Antibody mutations against a Streptomyces helix-turn-helix protein

The target is a helix-turn-helix domain-containing protein from Streptomyces.

Target sequence: MPARLLSIPAVAAALDVDRRTVYRFIAAGDLPVVDLRTGTERSRVRVPAAGLEEFIAKRLVGSPRPRR

Starting antibody Fv, numbered sequentially along each chain: VH: QVQLLESGGKLVKPGGSLRLSCAASGFDFDVFPMIWIRQAPGKGLEWISYISLSGRRIIYADSLMGRFTISRDNAKNSLYLQMNSLRTEDTAVYYCARIGPVMAGGELVGIRFKHWGQGTLVTVSS VL: DIVMTQSPLSLPVTPGEPASISCRSSQSLLNRNGHNNLEWYLQKPGQSPQLLIYLASKRESGVPDRFSGSGSGTDFTLKISRVEAEDAGVYYCMQTLQQPLTFGGGTKVEIK

Here is the predicted structure of the unmutated complex.
Amino acid sequence: MPARLLSIPAVAAALDVDRRTVYRFIAAGDLPVVDLRTGTERSRVRVPAAGLEEFIAKRLVGSPRPRR
Amino acid sequence: QVQLLESGGKLVKPGGSLRLSCAASGFDFDVFPMIWIRQAPGKGLEWISYISLSGRRIIYADSLMGRFTISRDNAKNSLYLQMNSLRTEDTAVYYCARIGPVMAGGELVGIRFKHWGQGTLVTVSS
Amino acid sequence: DIVMTQSPLSLPVTPGEPASISCRSSQSLLNRNGHNNLEWYLQKPGQSPQLLIYLASKRESGVPDRFSGSGSGTDFTLKISRVEAEDAGVYYCMQTLQQPLTFGGGTKVEIK
Repeated sequence: MPARLLSIPAVAAALDVDRRTVYRFIAAGDLPVVDLRTGTERSRVRVPAAGLEEFIAKRLVGSPRPRR
Repeated sequence: QVQLLESGGKLVKPGGSLRLSCAASGFDFDVFPMIWIRQAPGKGLEWISYISLSGRRIIYADSLMGRFTISRDNAKNSLYLQMNSLRTEDTAVYYCARIGPVMAGGELVGIRFKHWGQGTLVTVSS
Repeated sequence: DIVMTQSPLSLPVTPGEPASISCRSSQSLLNRNGHNNLEWYLQKPGQSPQLLIYLASKRESGVPDRFSGSGSGTDFTLKISRVEAEDAGVYYCMQTLQQPLTFGGGTKVEIK
């Protein structure tokens, strides 16, 4: 199954933050990225959807009770 | 405009089954965790289930006793609640809600529920 | 489970006067980041709940500034500085610190 790749604006909308904050998460290693650069003049950075899900899960408040 | 619309609520006899749907529009559904919350007539609100954005993480309230199944179809922008072995105490308005992140100091510190559907009424009666 | 207790159960208010609603939790709602995971919702008659306050004291966008939240730990208050007719409905507090997510029993605000 192909992995869903999200644009930076899409991630920013999902987290309700500006794009600068998403870039800070990427720089800190908190969000994974895939660079789609094909030798063109600009980088096309994407975030795997599974990476966003993991980011949210690791930081989610209201998580389930600890399992026994 | 973010919109959530529940459907499928109707009168069902005890022991019966029913599937509720929640149609999402105006936002990218597949990057938001979702929940179901219910409200019995004249009563307060009760959280019943959670599903992560991919559907990989699912949590149910203990009171459901394994009778309900939450699912989502991200290609159809839809959230579902399959309800089996229905009891009269399951009579309620069922709401879907989108989990919104809460950021403070550059960190994700909580969640909130800004966007709710209008609700769909399930009545379980002989 | 974290039990959320609201008082009063019913609150008749004259338009233009203040209102105050209490919510207490059976456990501290202070998370590891130093924030209280406590929210306030208003359910107007015939409507779904609408978010007013999150993190105990932060107003959601579009919510009038007559609504304010305060408190920390286990004791929280929602205040309406000057009640208007459209403020009638049932107010719920909710904790989002841990599952199961739980609500207070509600406070019915009635305009006299």

All structures and binding changes described here are computed predictions, not measurements.

The first design carries VH L53K and R56N in CDR-H2 and VH P101E in CDR-H3. With these mutations, the predicted interaction is undermined. Two nonpolar side chains become charged, but the antibody cannot be placed reliably on the target before or after, so contacts offer no explanation. The starting sequence is kept.

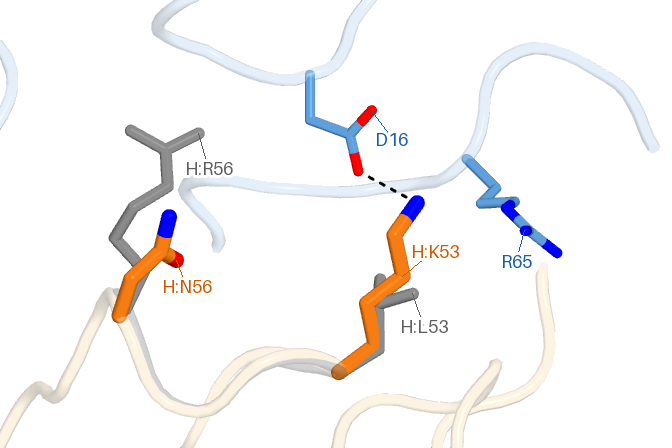
VH L53K and R56N near target Asp16 and Arg65, with the old binder laid onto the new pose, old side chains gray, new ones orange and target residues blue. Dashes in these pictures mark polar contacts in a single prediction; the text follows the consensus of the predictions, so the two can differ.

According to the model, VL Q99M and L101E in CDR-L3 likely have little effect on binding. The loop trades an amide for a thioether and gains a negative charge, yet its position on the target remains uncertain. Neither mutation is retained.

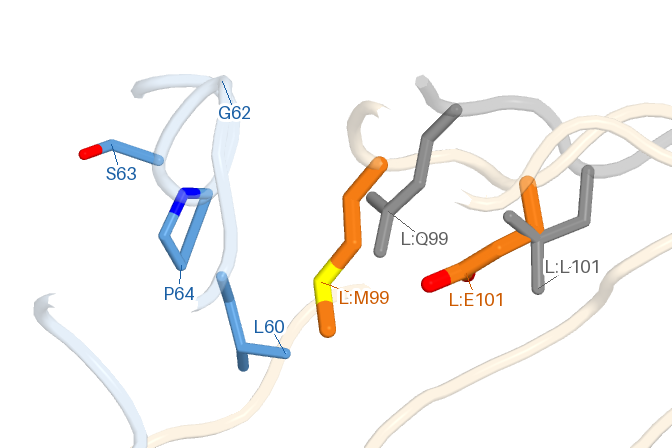
VL Q99M and L101E with target Leu60, Gly62, Ser63 and Pro64.

The VH R56S, P101I and G106L variant is likely to bind far more tightly than the starting design. A defined complex emerges, in which VH Ser56 hydrogen-bonds to target Glu53. In CDR-H3, Ile101 rests against target Leu15, and Leu106 against target Arg24 and Phe25. The aliphatic side chains plausibly cover nonpolar surface on the target's helices, although the three contributions cannot be separated. This becomes the best design so far.

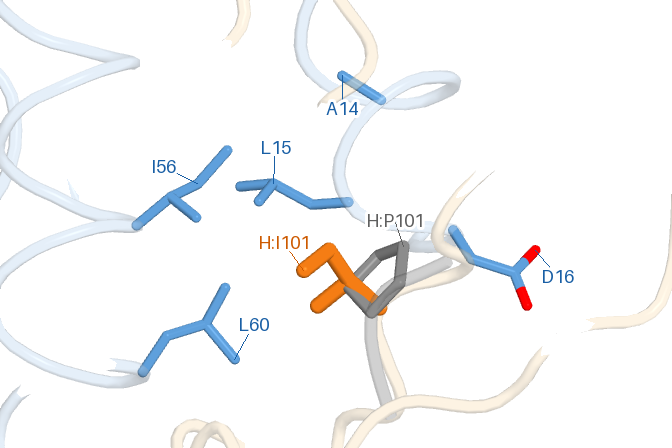
VH P101I with target Ala14, Leu15, Asp16, Ile56 and Leu60.

Adding VH F32I and R57D leads to a large loss of predicted affinity. Beforehand, Phe32 in CDR-H1 covers target Ala14, and Arg57 in CDR-H2 lies against target Ala57; afterward, no dependable binding mode remains. Losing the aromatic ring could be responsible, as could bringing a carboxylate toward the helix bearing target Glu53 and Glu54. Both mutations are discarded.

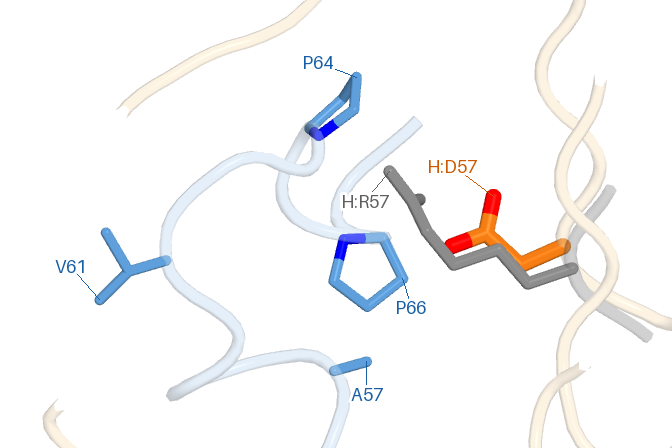
VH R57D with target Ala57, Val61, Pro64 and Pro66.

The modeled complex suggests that VH L53I and R57Y greatly loosen binding relative to the best design so far. VH Leu53 originally contacts target Leu52 and Glu53, and VH Arg57 meets target Ala57, but the mutant has no settled orientation and is dropped. A second large loss involving Arg57 hints that its flexible, positive side chain matters, though it is not changed alone.

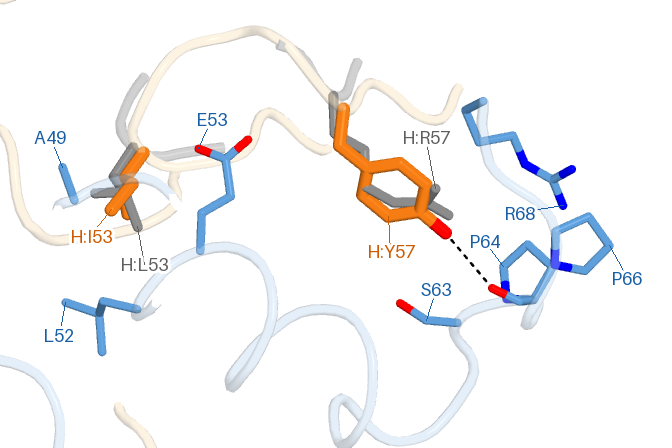
VH L53I and R57Y with target Ala49, Leu52, Glu53, Pro64 and Pro66.

Owing to VH S54H, G105T and L108M, the computed interaction is weakened. VH His54 gives up serine's side-chain hydrogen bond to target Glu53, keeps the backbone one, and leans on target Ala49 and Glu53. VH Thr105, like the glycine, only grazes target Thr21. VH Met108 retains leucine's contacts with target Arg59 and Leu60 and also reaches Phe55 and Ile56. This broader packing does not explain the loss, and the design is set aside.

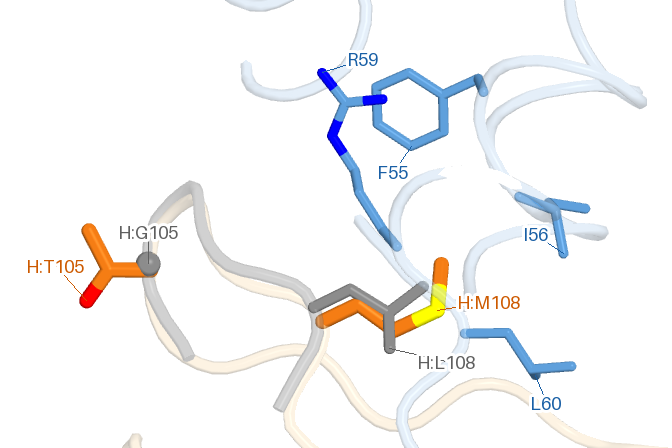
VH L108M and G105T with target Phe55, Ile56, Arg59 and Leu60.

By the model's account, VH D30A, L53F and I59Y likely diminish binding. Ala30 in CDR-H1 has only a backbone hydrogen bond to target Arg4, where aspartate forms a salt bridge. VH Phe53 adds contacts with target Ala49 and Ile56, while VH position 59 has no stable partner with either side chain. The lost charge pair may outweigh the added packing, or the ring may fit poorly. None is kept.

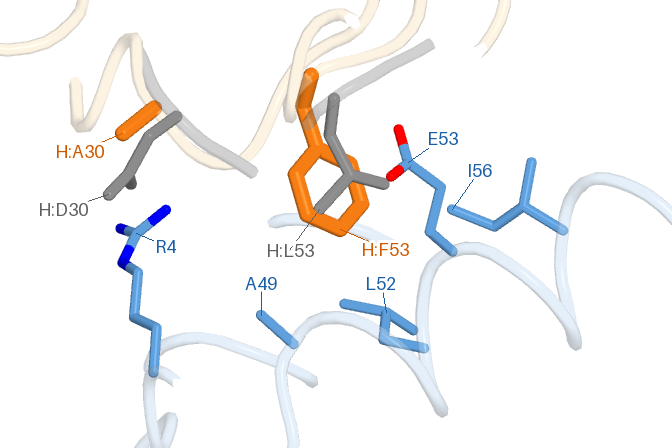
VH L53F and D30A with target Arg4, Ala49, Leu52, Glu53 and Ile56.

The VH S56K and L106I variant is expected to bind less tightly than the best design so far. Despite its complementary charge, VH Lys56 merely brushes target Glu53, and serine's hydrogen bond is gone. VH Ile106, branched nearer the backbone than leucine, keeps target Phe25 but loses Arg24. Either change could contribute, and neither goes forward.

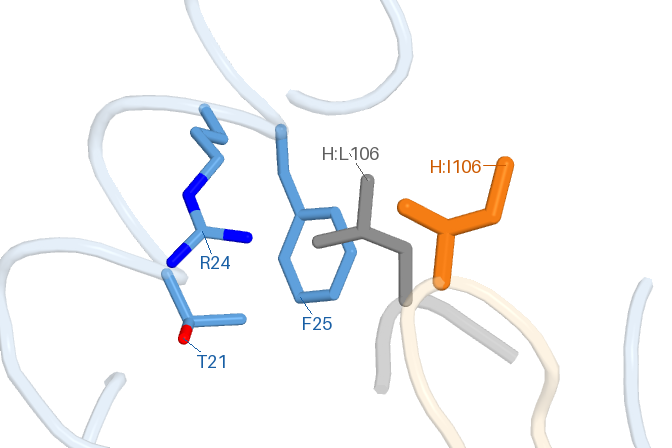
VH L106I with target Thr21, Arg24 and Phe25.

Combining VH D30E with L53I yields a gain in predicted affinity. VH Glu30 preserves the salt bridge to target Arg4 with a longer side chain. VH Ile53 still lies against target Leu52 and Glu53, though without leucine's backbone hydrogen bond to Glu53. These contacts do not readily explain the gain. Since isoleucine is acceptable here, R57Y becomes the likelier cause of the earlier loss alongside L53I. Both mutations join the best design so far.

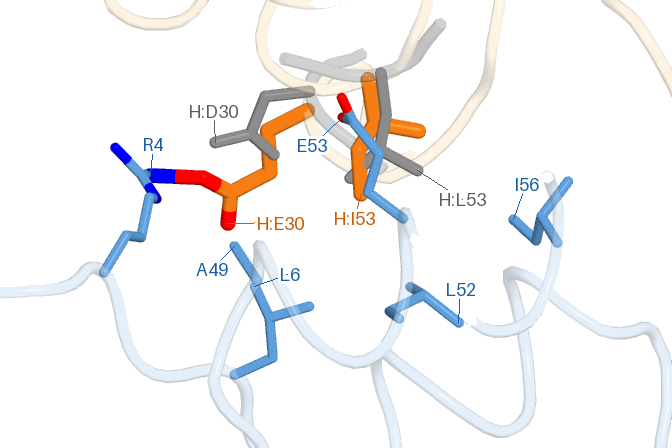
VH L53I and D30E with target Arg4, Leu6, Leu52 and Glu53.

Modeling suggests that VH S54L and VL P100S tighten binding greatly. VH Leu54 exchanges serine's side-chain hydrogen bond for packing against target Ala49, Ala50 and Glu53. Its backbone still bonds to Glu53, and that of neighboring VH Gly55 now does too. The small alanines plausibly leave a flat, nonpolar patch that leucine can cover. VL position 100 makes no lasting contact before or after, although removing its proline could affect CDR-L3 indirectly. Both mutations are carried forward.

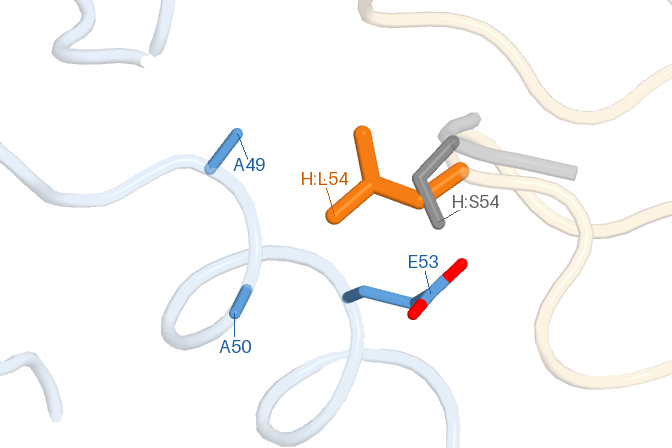
VH S54L with target Ala49, Ala50 and Glu53.

With VL T96V and Q99E, the predicted interaction is essentially undisturbed. VL Val96 loses threonine's glancing contact with target Val61 and Gly62. VL Gln99 rests on target Pro64 and hydrogen-bonds to the backbone of Arg65, whereas glutamate only skims that loop. These contacts apparently contribute little, and the best design so far stands.

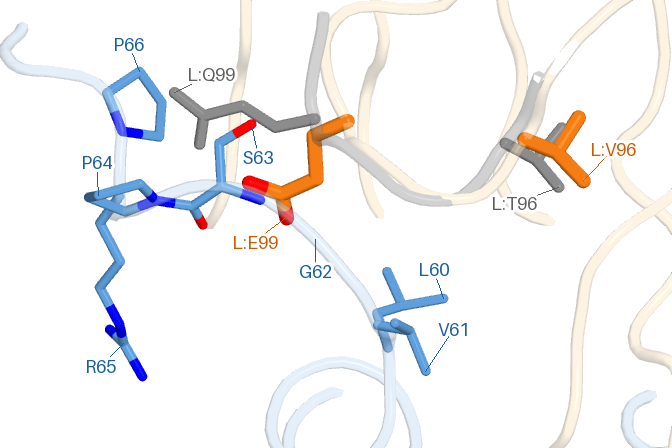
VL Q99E and T96V with the target segment from Leu60 to Pro66.

From what the model shows, VH L54V and L108H likely reduce binding. The shorter VH Val54 no longer reaches target Ala50, and VH Gly55 loses its bond to target Glu53. The more polar VH His108 leaves target Arg59 and Leu60 for Val61. New contacts elsewhere, including VH Ile101 with target Ile56, seem not to compensate. Both leucines stay.

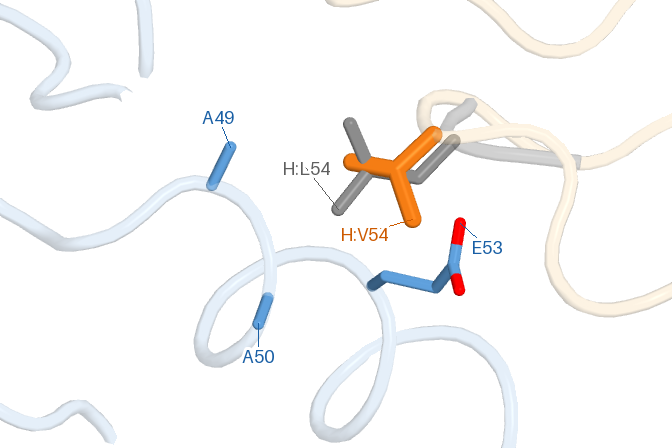
VH L54V with target Ala49, Ala50 and Glu53.

The VH L106S and VL L97G variant is predicted to bind about as well as the best design so far. VH Ser106 trades packing against target Arg24 and Phe25 for faint contact with Phe25 and Arg59, and VL Gly97 loses a main-chain hydrogen bond to target Gly62. Meanwhile, VH Met103 gains contacts with target Leu15 and Phe55, which may offset these losses. The mutations are not adopted.

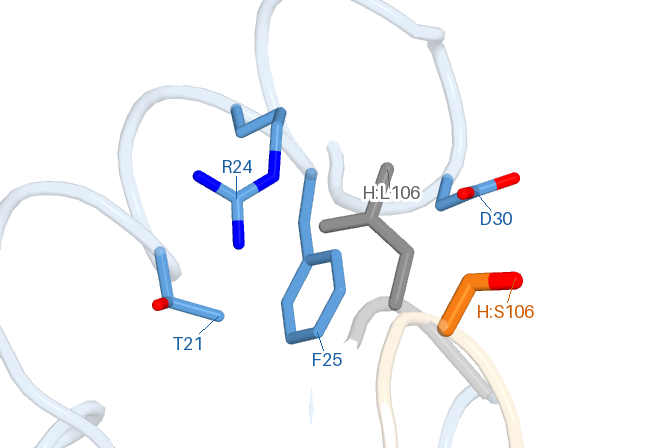
VH L106S with target residues Thr21, Arg24, Phe25 and Asp30.

Introducing VH I59V and VL N33V gives roughly equal predicted affinity. In the best design so far, VH Ile59 now lies along target Pro64, Arg65 and Pro66, contacts that the smaller valine does not sustain. Val33 in CDR-L1 loses asparagine's marginal contact with target Val61. This target loop again appears forgiving, and neither mutation is kept.

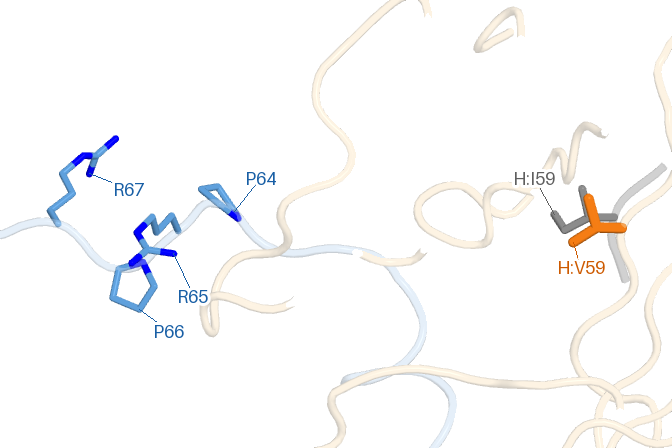
VH I59V with target Pro64, Arg65, Pro66 and Arg67.

The modeled complex suggests that VH D28P, S56L and I58V leave binding about unchanged. VH position 28 shifts from grazing target Ala10 to grazing Ala13, and VH position 58 has no consistent contact either way. VH Leu56 packs against target Glu53 in place of serine's hydrogen bond, so that bond appears replaceable. VH Ile53 gains a backbone bond to the same glutamate as VH Gly55 loses its own and VH Ser52 loses its packing. The mutations are left out.

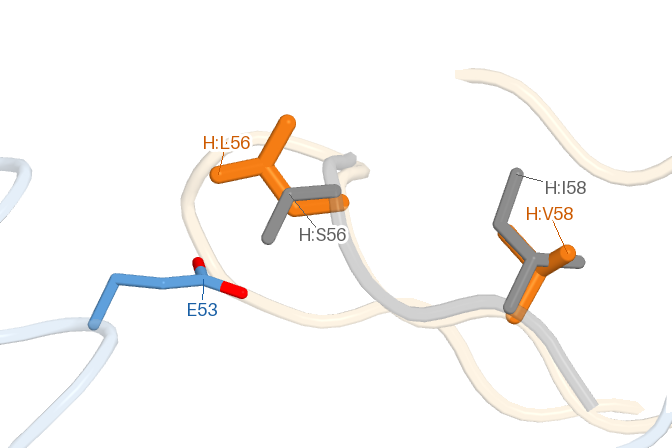
VH S56L and I58V with target Glu53.

The best design overall carries VH D30E, L53I, S54L, R56S, P101I and G106L with VL P100S. Its interface is modeled with confidence, and it is predicted to bind far better than the starting antibody.

Its sequence: VH: QVQLLESGGKLVKPGGSLRLSCAASGFDFEVFPMIWIRQAPGKGLEWISYISILGSRIIYADSLMGRFTISRDNAKNSLYLQMNSLRTEDTAVYYCARIGIVMAGLELVGIRFKHWGQGTLVTVSS VL: DIVMTQSPLSLPVTPGEPASISCRSSQSLLNRNGHNNLEWYLQKPGQSPQLLIYLASKRESGVPDRFSGSGSGTDFTLKISRVEAEDAGVYYCMQTLQQSLTFGGGTKVEIK

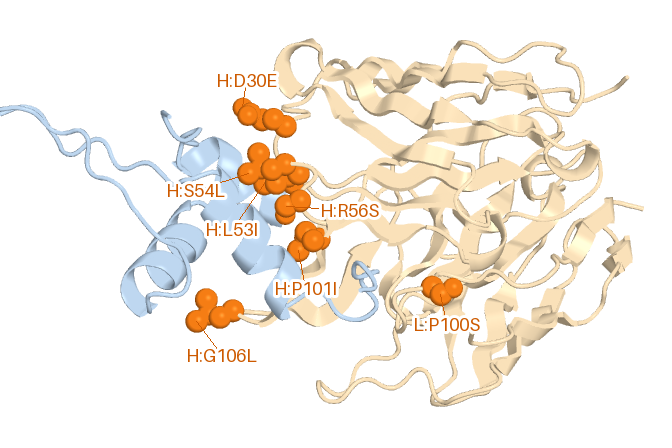
The whole final complex, with the target pale blue, the binder pale orange and side chains that differ from the start as orange spheres.

The predictions favor an interface carried mainly by VH, although each preference is inferred from mutations made in groups. CDR-H2 covers the target helix around Ala49 to Glu53, doing best with isoleucine at 53 and leucine at 54, while its serines and backbone hydrogen-bond to target Glu53. CDR-H3 supplies nonpolar side chains: Ile101 for target Leu15, Met103 for target Val17 and Phe25, Leu108 for target Arg59 and Leu60, and the more replaceable Leu106 for target Arg24 and Phe25. Complementary charges complete the surface, pairing VH Glu30, Arg57 and Arg112 with target Arg4, Glu54 and Asp16, respectively. Contacts with the target loop from Val61 to Pro66 tolerate more variation.

The predictions most strongly disfavor designs that replace VH Arg57, one of which also loses Phe32. They also weigh against combinations that remove the acid at VH 30, put lysine at VH 56, use histidine or valine at VH 54, or exchange VH Leu108. Wider contact is not enough in itself, as the designs bearing VH Phe53 and Met108 illustrate.